# Mutations in a nanobody designed against a Thermosipho transcriptional regulatory protein

The target was a transcriptional regulatory protein from Thermosipho.

Target sequence: MKTNEIKKGEKIFEEGQEANSVYLIKSGEVVVKFGQLEEKLEKNDVIGIESLINENYTESAIAHTDVKLTELTPEEFKELYSGTDVEKKAIKSFTKRTMKLLGWL

Starting nanobody, numbered sequentially along the chain: QVQLVESGGGSVQAGGSLRLSCAASGKTFGIEIMGWFRQAPGKEREGVAALSISVDATYYADSVKGRFTVSLDNAKNTVYLQMNSLKPEDTALYYCAALEGPLGLRRLSGAKIYWGQGTQVTVSA

This is the structural model for those sequences.
Amino acid sequence: MKTNEIKKGEKIFEEGQEANSVYLIKSGEVVVKFGQLEEKLEKNDVIGIESLINENYTESAIAHTDVKLTELTPEEFKELYSGTDVEKKAIKSFTKRTMKLLGWL
Amino acid sequence: QVQLVESGGGSVQAGGSLRLSCAASGKTFGIEIMGWFRQAPGKEREGVAALSISVDATYYADSVKGRFTVSLDNAKNTVYLQMNSLKPEDTALYYCAALEGPLGLRRLSGAKIYWGQGTQVTVSA
């Protein structure tokens, strides 16, 4: 588990990339891009949860401002956050984006 | 394979209510999202409401918020759509839909979406 500082405009990960990490946003704003859509995420949001189910990233994540991230392996995230509100919020956020992508929302 | 069977459609006057049901059968393990789409004549199919089973959350199109409620009876593998304060604009063929794990459905091909055959809702002025 480590802290990453990412400058505005830099990519955190790219759609299709092998997903080895989950990221917790500690400060700043991140834009996630999925299909023709995008959404801003902020402090206490989680990105990269595809790694928890052994999938490649299905969206791109880019620092919208300077950001600080906690980078976790899937095992570390499960150990610290499984069954918590952090995990539930992360899954709910990703599910909402998936429904937008599929035209359900 | 998952089979979805809708029921509860019909005709009602504006301001009325209907409750749609969608029973799921077959290999229902791994279904994480169930809900409803609709298609009016001459229009594209649009999402109406959805329920995420794993996080127990509901989602609604803006046009139906406050009027429609989606719910699940887990013991019966049945999702419902309670439609109140119906308007003529709600007239459409309503389809049940189910998705296996939302994290696994990042592709747009639709190979992992299960559809019912639809139930007609007609709302008279």
């Amino acid at each position: 588990m480590k802290t990453n500082e990412i400058k505005k405009g830099e990519k955190i990960f790219e759609e299709g990339q092998e997903a080895n990490s989950v990221y917790l946003i500690k400060s700043g704003e991140v834009v996630v891009k999925f299909g023709q859509l995008e959404e801003k995420l902020e402090k206490n949001d989680v990105i990269g949860i595809e790694s928890l189910i052994n999938e490649n990233y299905t969206e791109s994540a880019i620092a919208h401002t300077d950001v600080k991230l906690t980078e976790l392996t899937p095992e570390e995230f499960k150990e610290l956050y499984s069954g918590t509100d952090v995990e539930k919020k992360a899954i709910k956020s990703f599910t909402k984006r998936t429904m937008k992508l599929l035209g359900w929302l | 394979q998952v089979q979805l069977v809708e029921s509860g459609g019909g005709s009602v006057q504006a301001g009325g209510s209907l409750r749609l049901s969608c029973a799921a059968s077959g290999k229902t393990f791994g279904i994480e999202i169930m809900g409803w789409f609709r298609q009016a004549p001459g229009k594209e199919r649009e999402g109406v409401a959805a329920l995420s089973i794993s996080v127990d959350a509901t989602y609604y199109a803006d046009s139906v918020k406050g009027r429609f409620t989606v719910s699940l009876d887990n013991a019966k593998n049945t999702v419902y759509l309670q439609m109140n304060s119906l308007k003529p604009e709600d007239t459409a063929l309503y389809y049940c839909a189910a998705l296996e794990g939302p994290l696994g459905l990042r592709r747009l091909s639709g190979a992992k979406i299960y559809w019912g055959q639809g139930t007609q809702v007609t709302v008279s002025a």

All structures and changes in binding were predicted by computation, and none was checked by experiment.

1. The first mutant combined Y59N and R107T. Tyr59 in CDR2 lay against target Thr95, Lys96, Met99 and Leu105, while Arg107 in CDR3 had no lasting contact. Calculations indicated that the pair was roughly neutral toward complex formation. Asn59 retained Met99 and Leu105, and binder Phe37 gained target Gly103, perhaps offsetting the lost ring. The starting design remained the reference.

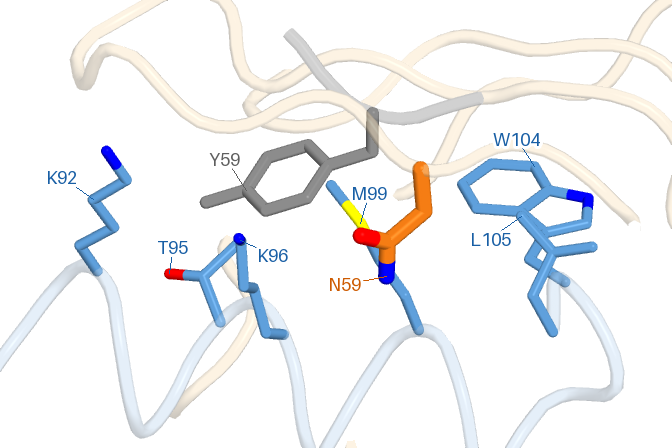
Y59N near target Thr95, Lys96, Met99 and Leu105, with the old side chain gray, the new one orange and target residues blue. Only one of the repeated predictions is pictured each time, with dashes for its possible hydrogen bonds; the text goes by what most predictions agree on, which may be fewer bonds.

2. G35E accompanied Y59N, replacing a CDR1 glycine that grazed target Trp104. Predicted binding dropped, and the binder could not be placed reliably. Since Asn59 had been tolerated before, the likelier cause was a charged glutamate crowding the space beside the tryptophan.

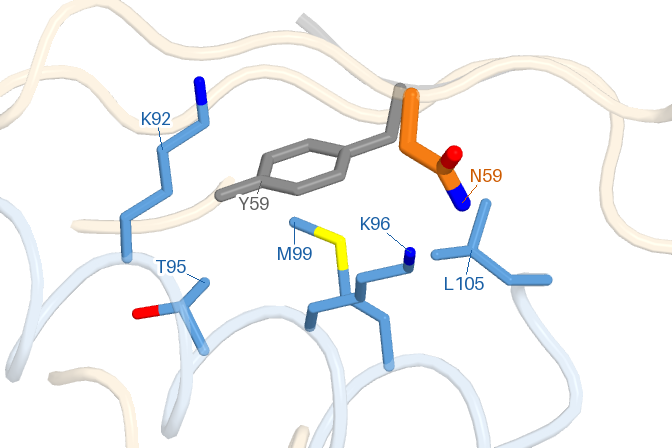
Y59N, overlaid on the reference pose, near target Thr95, Lys96, Met99 and Leu105.

3. V55A shortened a CDR2 residue touching target Ile91 and Lys92, and P102H replaced a CDR3 proline that brushed target Phe94. The mutant was a predicted hit comparable to the reference, which stood. Ala55 made only glancing contacts, His102 made no steady ones, and backbone hydrogen bonds to target Gly103 and Trp104 disappeared. New contacts, including binder Tyr59 with target Lys92, may have compensated.

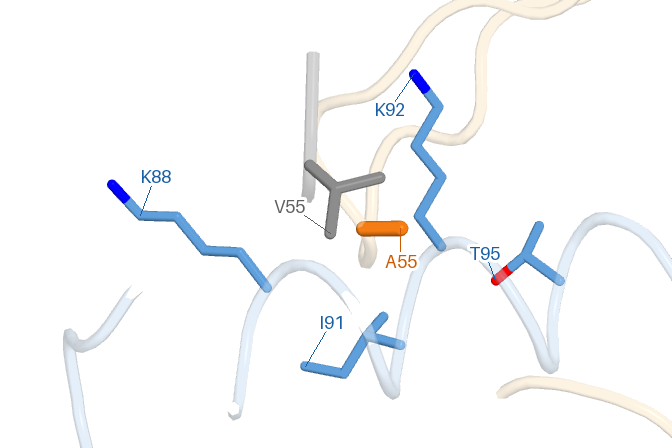
V55A beside target Lys88, Ile91, Lys92 and Thr95.

4. M34F in CDR1 was paired with L99I in CDR3. Met34 lightly touched target Trp104, and Leu99 rested on target Leu102 and Trp104. The mutations were calculated to disfavor complex formation. No dependable binding mode emerged, possibly because a rigid ring or a β-branched side chain disturbed the fit around the tryptophan.

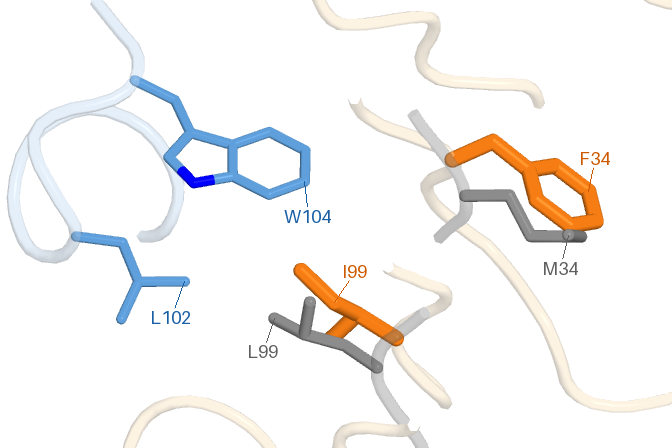
L99I and M34F beside target Leu102 and Trp104.

5. S52D and G101D introduced acids into CDR2 and CDR3. Ser52 just reached target Thr95, and Gly101 had no regular partner. Modelled binding fell, and the complex became uncertain. Stripping water from a carboxylate without supplying a countercharge is costly, which may have contributed.

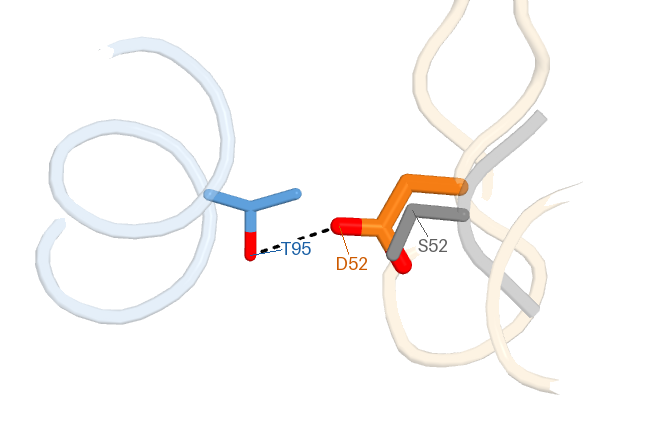
S52D beside target Thr95.

6. Y59S removed the ring lying along target Thr95, Lys96 and Met99, while L99I reshaped the contact with target Leu102 and Trp104. This binder was predicted to be a weaker hit than the reference, and its placement was unresolved. Ile99, shared with mutant 4, was a suspect, although it had not been isolated.

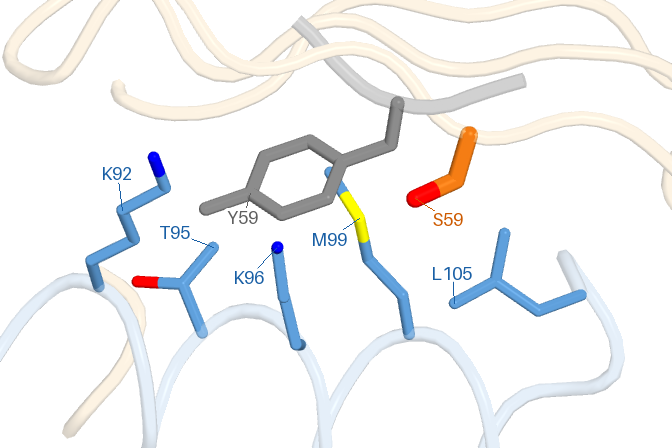
Y59S near target Thr95, Lys96, Met99 and Leu105.

7. M34W and A97F enlarged two neighbors of target Trp104, which Met34 skimmed and Ala97 in CDR3 contacted directly. Calculations indicated that the pair disfavored association. No trustworthy arrangement was found, plausibly because the added bulk took up room that the target's indole ring needed.

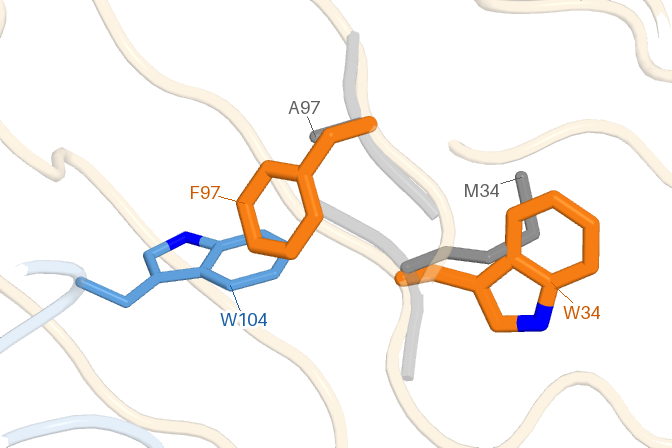
A97F and M34W, overlaid on the reference pose, beside target Trp104.

8. V55K changed the valine against target Ile91 and Lys92, and L103F changed a CDR3 leucine nestled among target Ile49, Ile53 and Phe94. Expected binding declined, with no well-defined complex. Lys55 may have been repelled by the target's lysines, or Phe103 may have fitted the hydrophobic patch poorly.

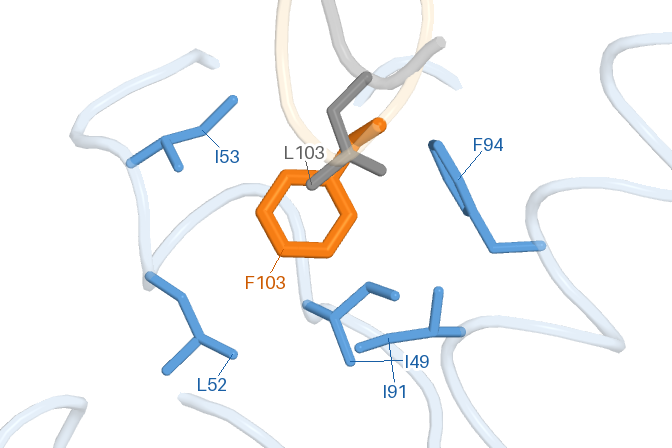
L103F among target Ile49, Leu52, Ile53, Ile91 and Phe94.

9. S54R in CDR2 came with R106G in CDR3. Ser54 grazed target Ile91, and Arg106 leaned on target Thr58. The mutant was a stronger predicted hit and became the reference. Arg54 lay against Ile91, presumably through its aliphatic stem, while Gly106 only brushed target Thr98. Binder Val55 gained target Lys88, Pro102 gained target Ile53, and Arg107 now engaged the surface around target Thr58. Glycine may have let CDR3 settle differently, but either mutation could have supplied the gain.

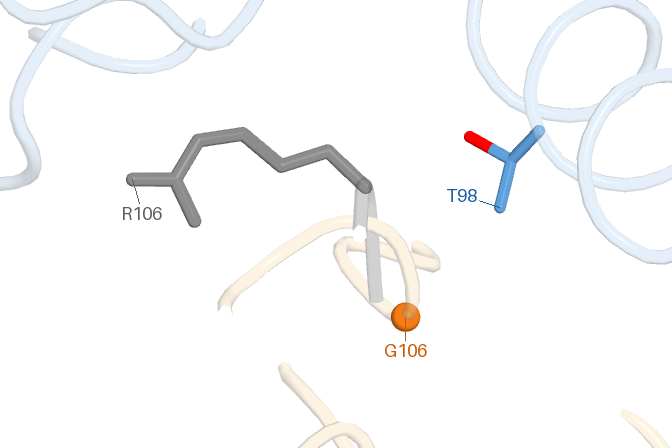
R106G near target Thr98, with the earlier binder overlaid on the mutant's pose.

10. G106R and R107F moved the arginine back one position. Gly106 had little contact, whereas Arg107 formed a salt bridge with target Glu59 and hydrogen bonds with target Thr98 and the Phe94 backbone. The exchange was calculated to be about neutral and was not kept. Arg106 took over Glu59 and Thr98, and Phe107 met target Ile53, Glu55 and Thr58, suggesting that one arginine stood in for the other.

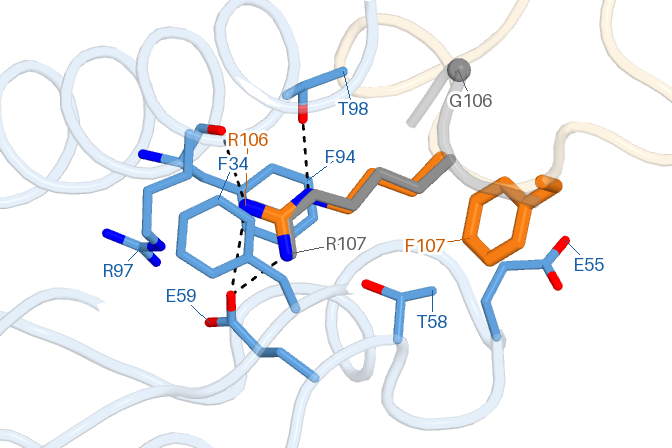
R107F and G106R near target Glu55, Thr58, Glu59, Phe94 and Thr98.

11. A50K altered a CDR2 alanine against target Met99 and Trp104, and L108Y altered a CDR3 leucine against target Glu55 and Thr58. Predicted binding dropped sharply, and no credible complex remained. A long, charged side chain in a snug nonpolar site seemed the likelier cause, though Tyr108 could have contributed.

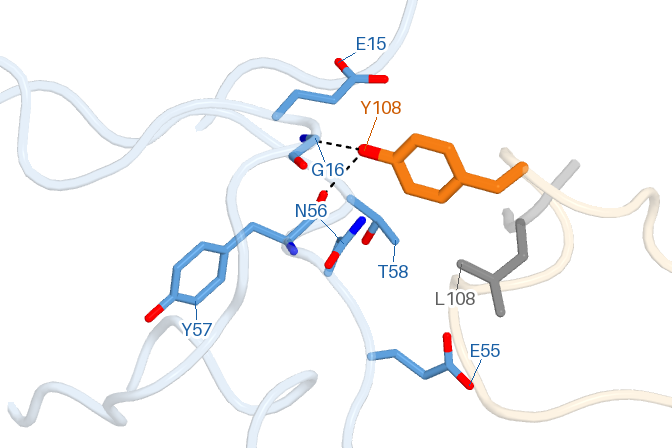
L108Y near target Glu55, Asn56, Tyr57 and Thr58.

12. M34W, at the edge of target Trp104, was combined with R107T, which removed the arginine paired with target Glu59. The binder was modelled as a weaker hit than the reference. Trp34 still only skimmed Trp104, Thr107 scarcely reached target Thr58, and binder Ile113 lost Trp104. R107T probably cost more here than in mutant 1 because the arginine now had interactions to lose.

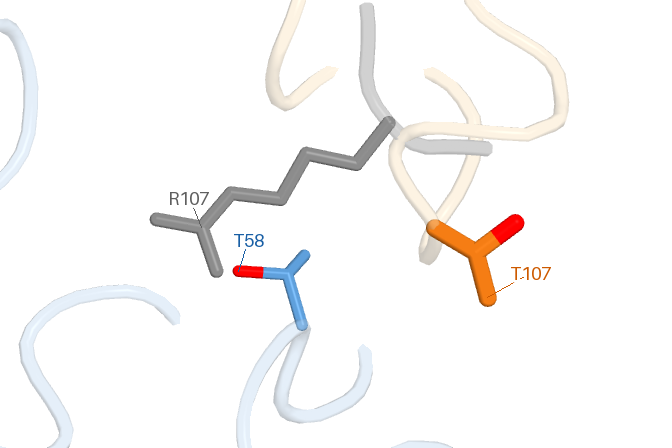
R107T beside target Thr58, with the earlier binder overlaid on the mutant's pose.

13. R107F replaced the same salt-bridging arginine, and K112F changed a CDR3 lysine with no persistent target contact. Calculations indicated that the pair favored complex formation, and it was carried forward. Phe107 gave up the polar network and rested on target Leu102, while Phe112 stayed clear of the target. Binder Leu99 regained target Trp104, and Leu103 regained target Phe94. Better nonpolar packing and relief of repulsion from target Arg97 may have outweighed the salt bridge, although an indirect effect of Phe112 remained possible.

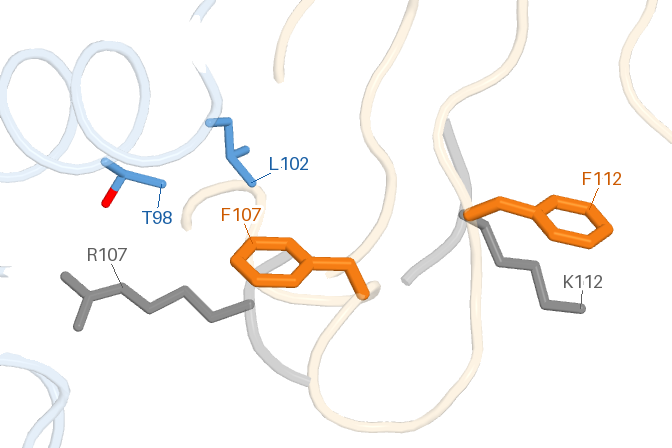
R107F and K112F with target Thr98 and Leu102, the earlier binder overlaid on the mutant's pose.

14. F29S changed a CDR1 residue with no steady partner. Y59F removed the hydroxyl from a tyrosine that lay along the target helix and hydrogen-bonded to its backbone at Lys92. Computed binding rose, and the mutant became the reference. Phe59 kept target Lys92, Thr95, Lys96 and Leu105 but lost Met99 and the hydrogen bond. The hydroxyl thus appeared dispensable, but the contacts did not explain the gain.

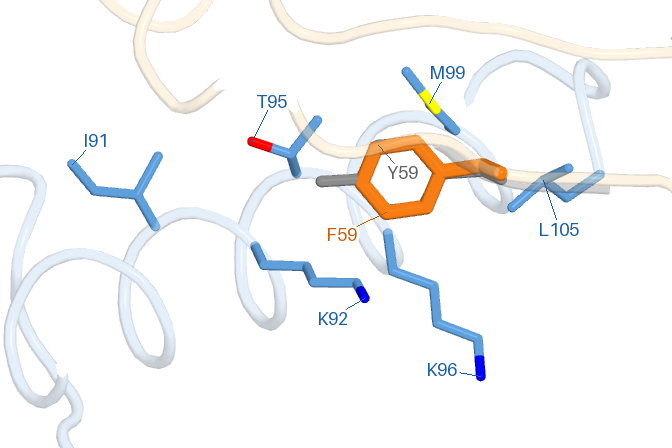
Y59F near target Lys92, Thr95, Lys96, Met99 and Leu105.

15. L99S and G106R replaced the leucine on target Leu102 and Trp104 and a glycine now without stable contact. The mutant was predicted to be a far weaker hit than the reference. Arg106 formed a salt bridge with target Glu59, but Ser99 lost Leu102, the binder shifted, and its backbone hydrogen bonds to Trp104 vanished. A small polar residue probably gave the tryptophan site too little support.

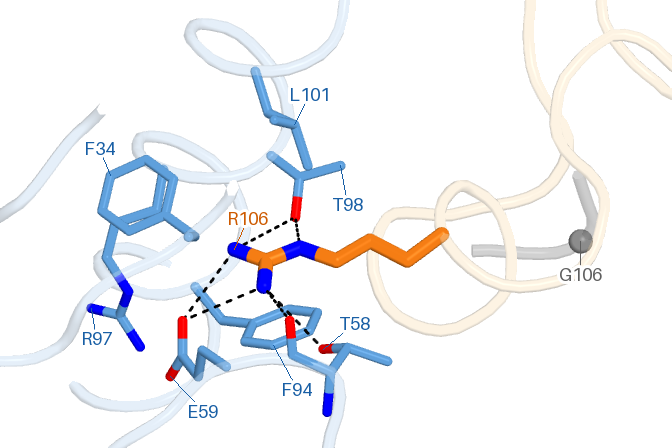
G106R near target Thr58, Glu59, Arg97 and Thr98, with the earlier binder overlaid on the mutant's pose.

16. G101N and G106R replaced two CDR3 glycines, neither in steady contact with the target. The pair was calculated to disfavor complex formation strongly. Asn101 found no partner, and Arg106 again reached target Glu59, close to the like-charged Arg97. Binder Pro102 lost target Ile53, and Leu103 lost target Ile49 and Ile91. Because Arg106 had been tolerated in mutant 10, loop distortion by Asn101, or by both mutations together, seemed plausible.

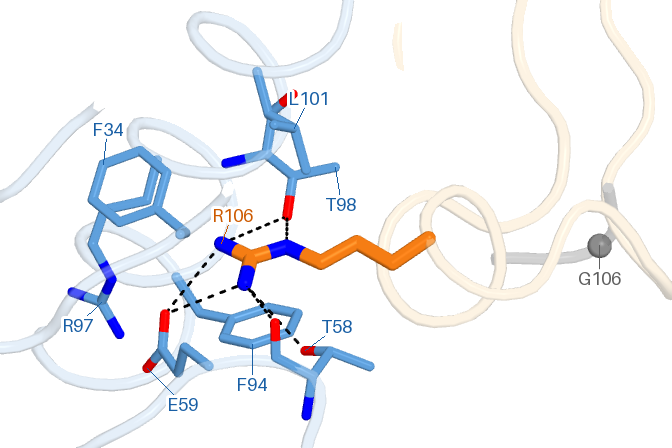
G106R near target Glu59, Phe94, Arg97 and Leu101, with the earlier binder overlaid on the mutant's pose.

17. A57P changed a CDR2 alanine touching target Lys92, and P102A changed the proline on target Ile53. Predicted binding fell steeply, leaving the binder's position uncertain. Proline restricts the backbone, so adding or removing one may have reshaped either loop.

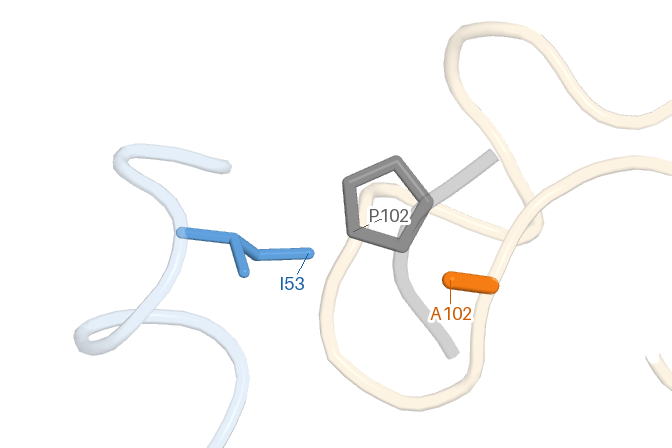
P102A beside target Ile53.

18. A50D replaced the alanine against target Trp104, and V55H replaced the valine against target Lys88 and Ile91. This was a much weaker predicted hit than the reference, with no reliable binding geometry. Together with mutant 11, it suggested that position 50 could not accommodate a larger residue of either charge, though both results involved a second mutation.

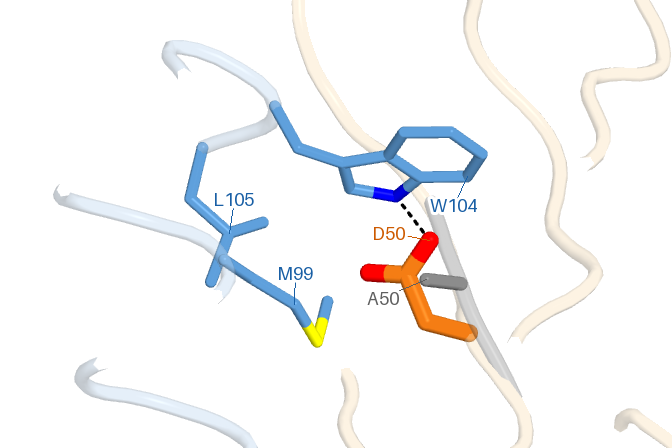
A50D near target Met99, Trp104 and Leu105.

The best design was mutant 14, carrying F29S, S54R, Y59F, R106G, R107F and K112F. It was predicted to bind far better than the starting nanobody, with moderate confidence in the modelled interface.

Final sequence: QVQLVESGGGSVQAGGSLRLSCAASGKTSGIEIMGWFRQAPGKEREGVAALSIRVDATFYADSVKGRFTVSLDNAKNTVYLQMNSLKPEDTALYYCAALEGPLGLGFLSGAFIYWGQGTQVTVSA

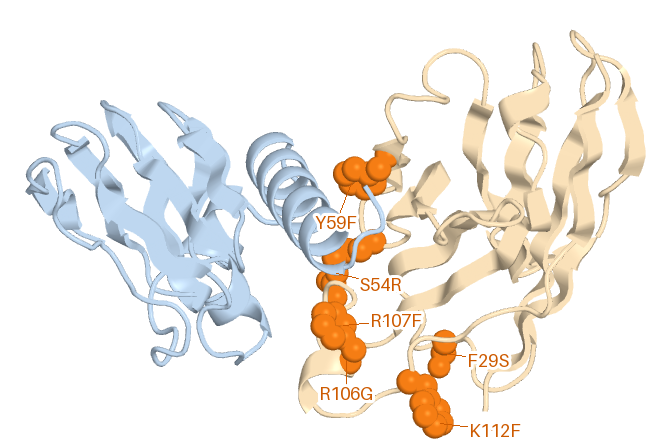
The final complex, with the target pale blue, the binder pale orange and side chains that differ from the start shown as orange spheres.

The predictions favored a close, nonpolar fit around target Trp104. The binder supplied it through small Ala50 and Ala97, hydrophobic Ile33, Phe37 and Leu99, and backbone hydrogen bonds from Trp36 and Ala49. Along the target helix from Lys88 to Lys96, the favored CDR2 offered a long side chain at 54, compact nonpolar residues at 55 and 57, and an aromatic ring at 59. In CDR3, hydrophobic Pro102, Leu103, Leu105 and Phe107 covered target Ile49, Ile53, Phe94 and Leu102, with glycines at binder positions 101 and 106 probably helping the loop to fit.

Since every mutant carried two mutations, individual preferences remained inferences. The predictions argued against charge at binder positions 35 and 50, added bulk at 34 and 97, replacement of Leu99, and the paired proline changes at 57 and 102. A salt bridge to target Glu59 was neither required nor enough to make up for lost hydrophobic packing.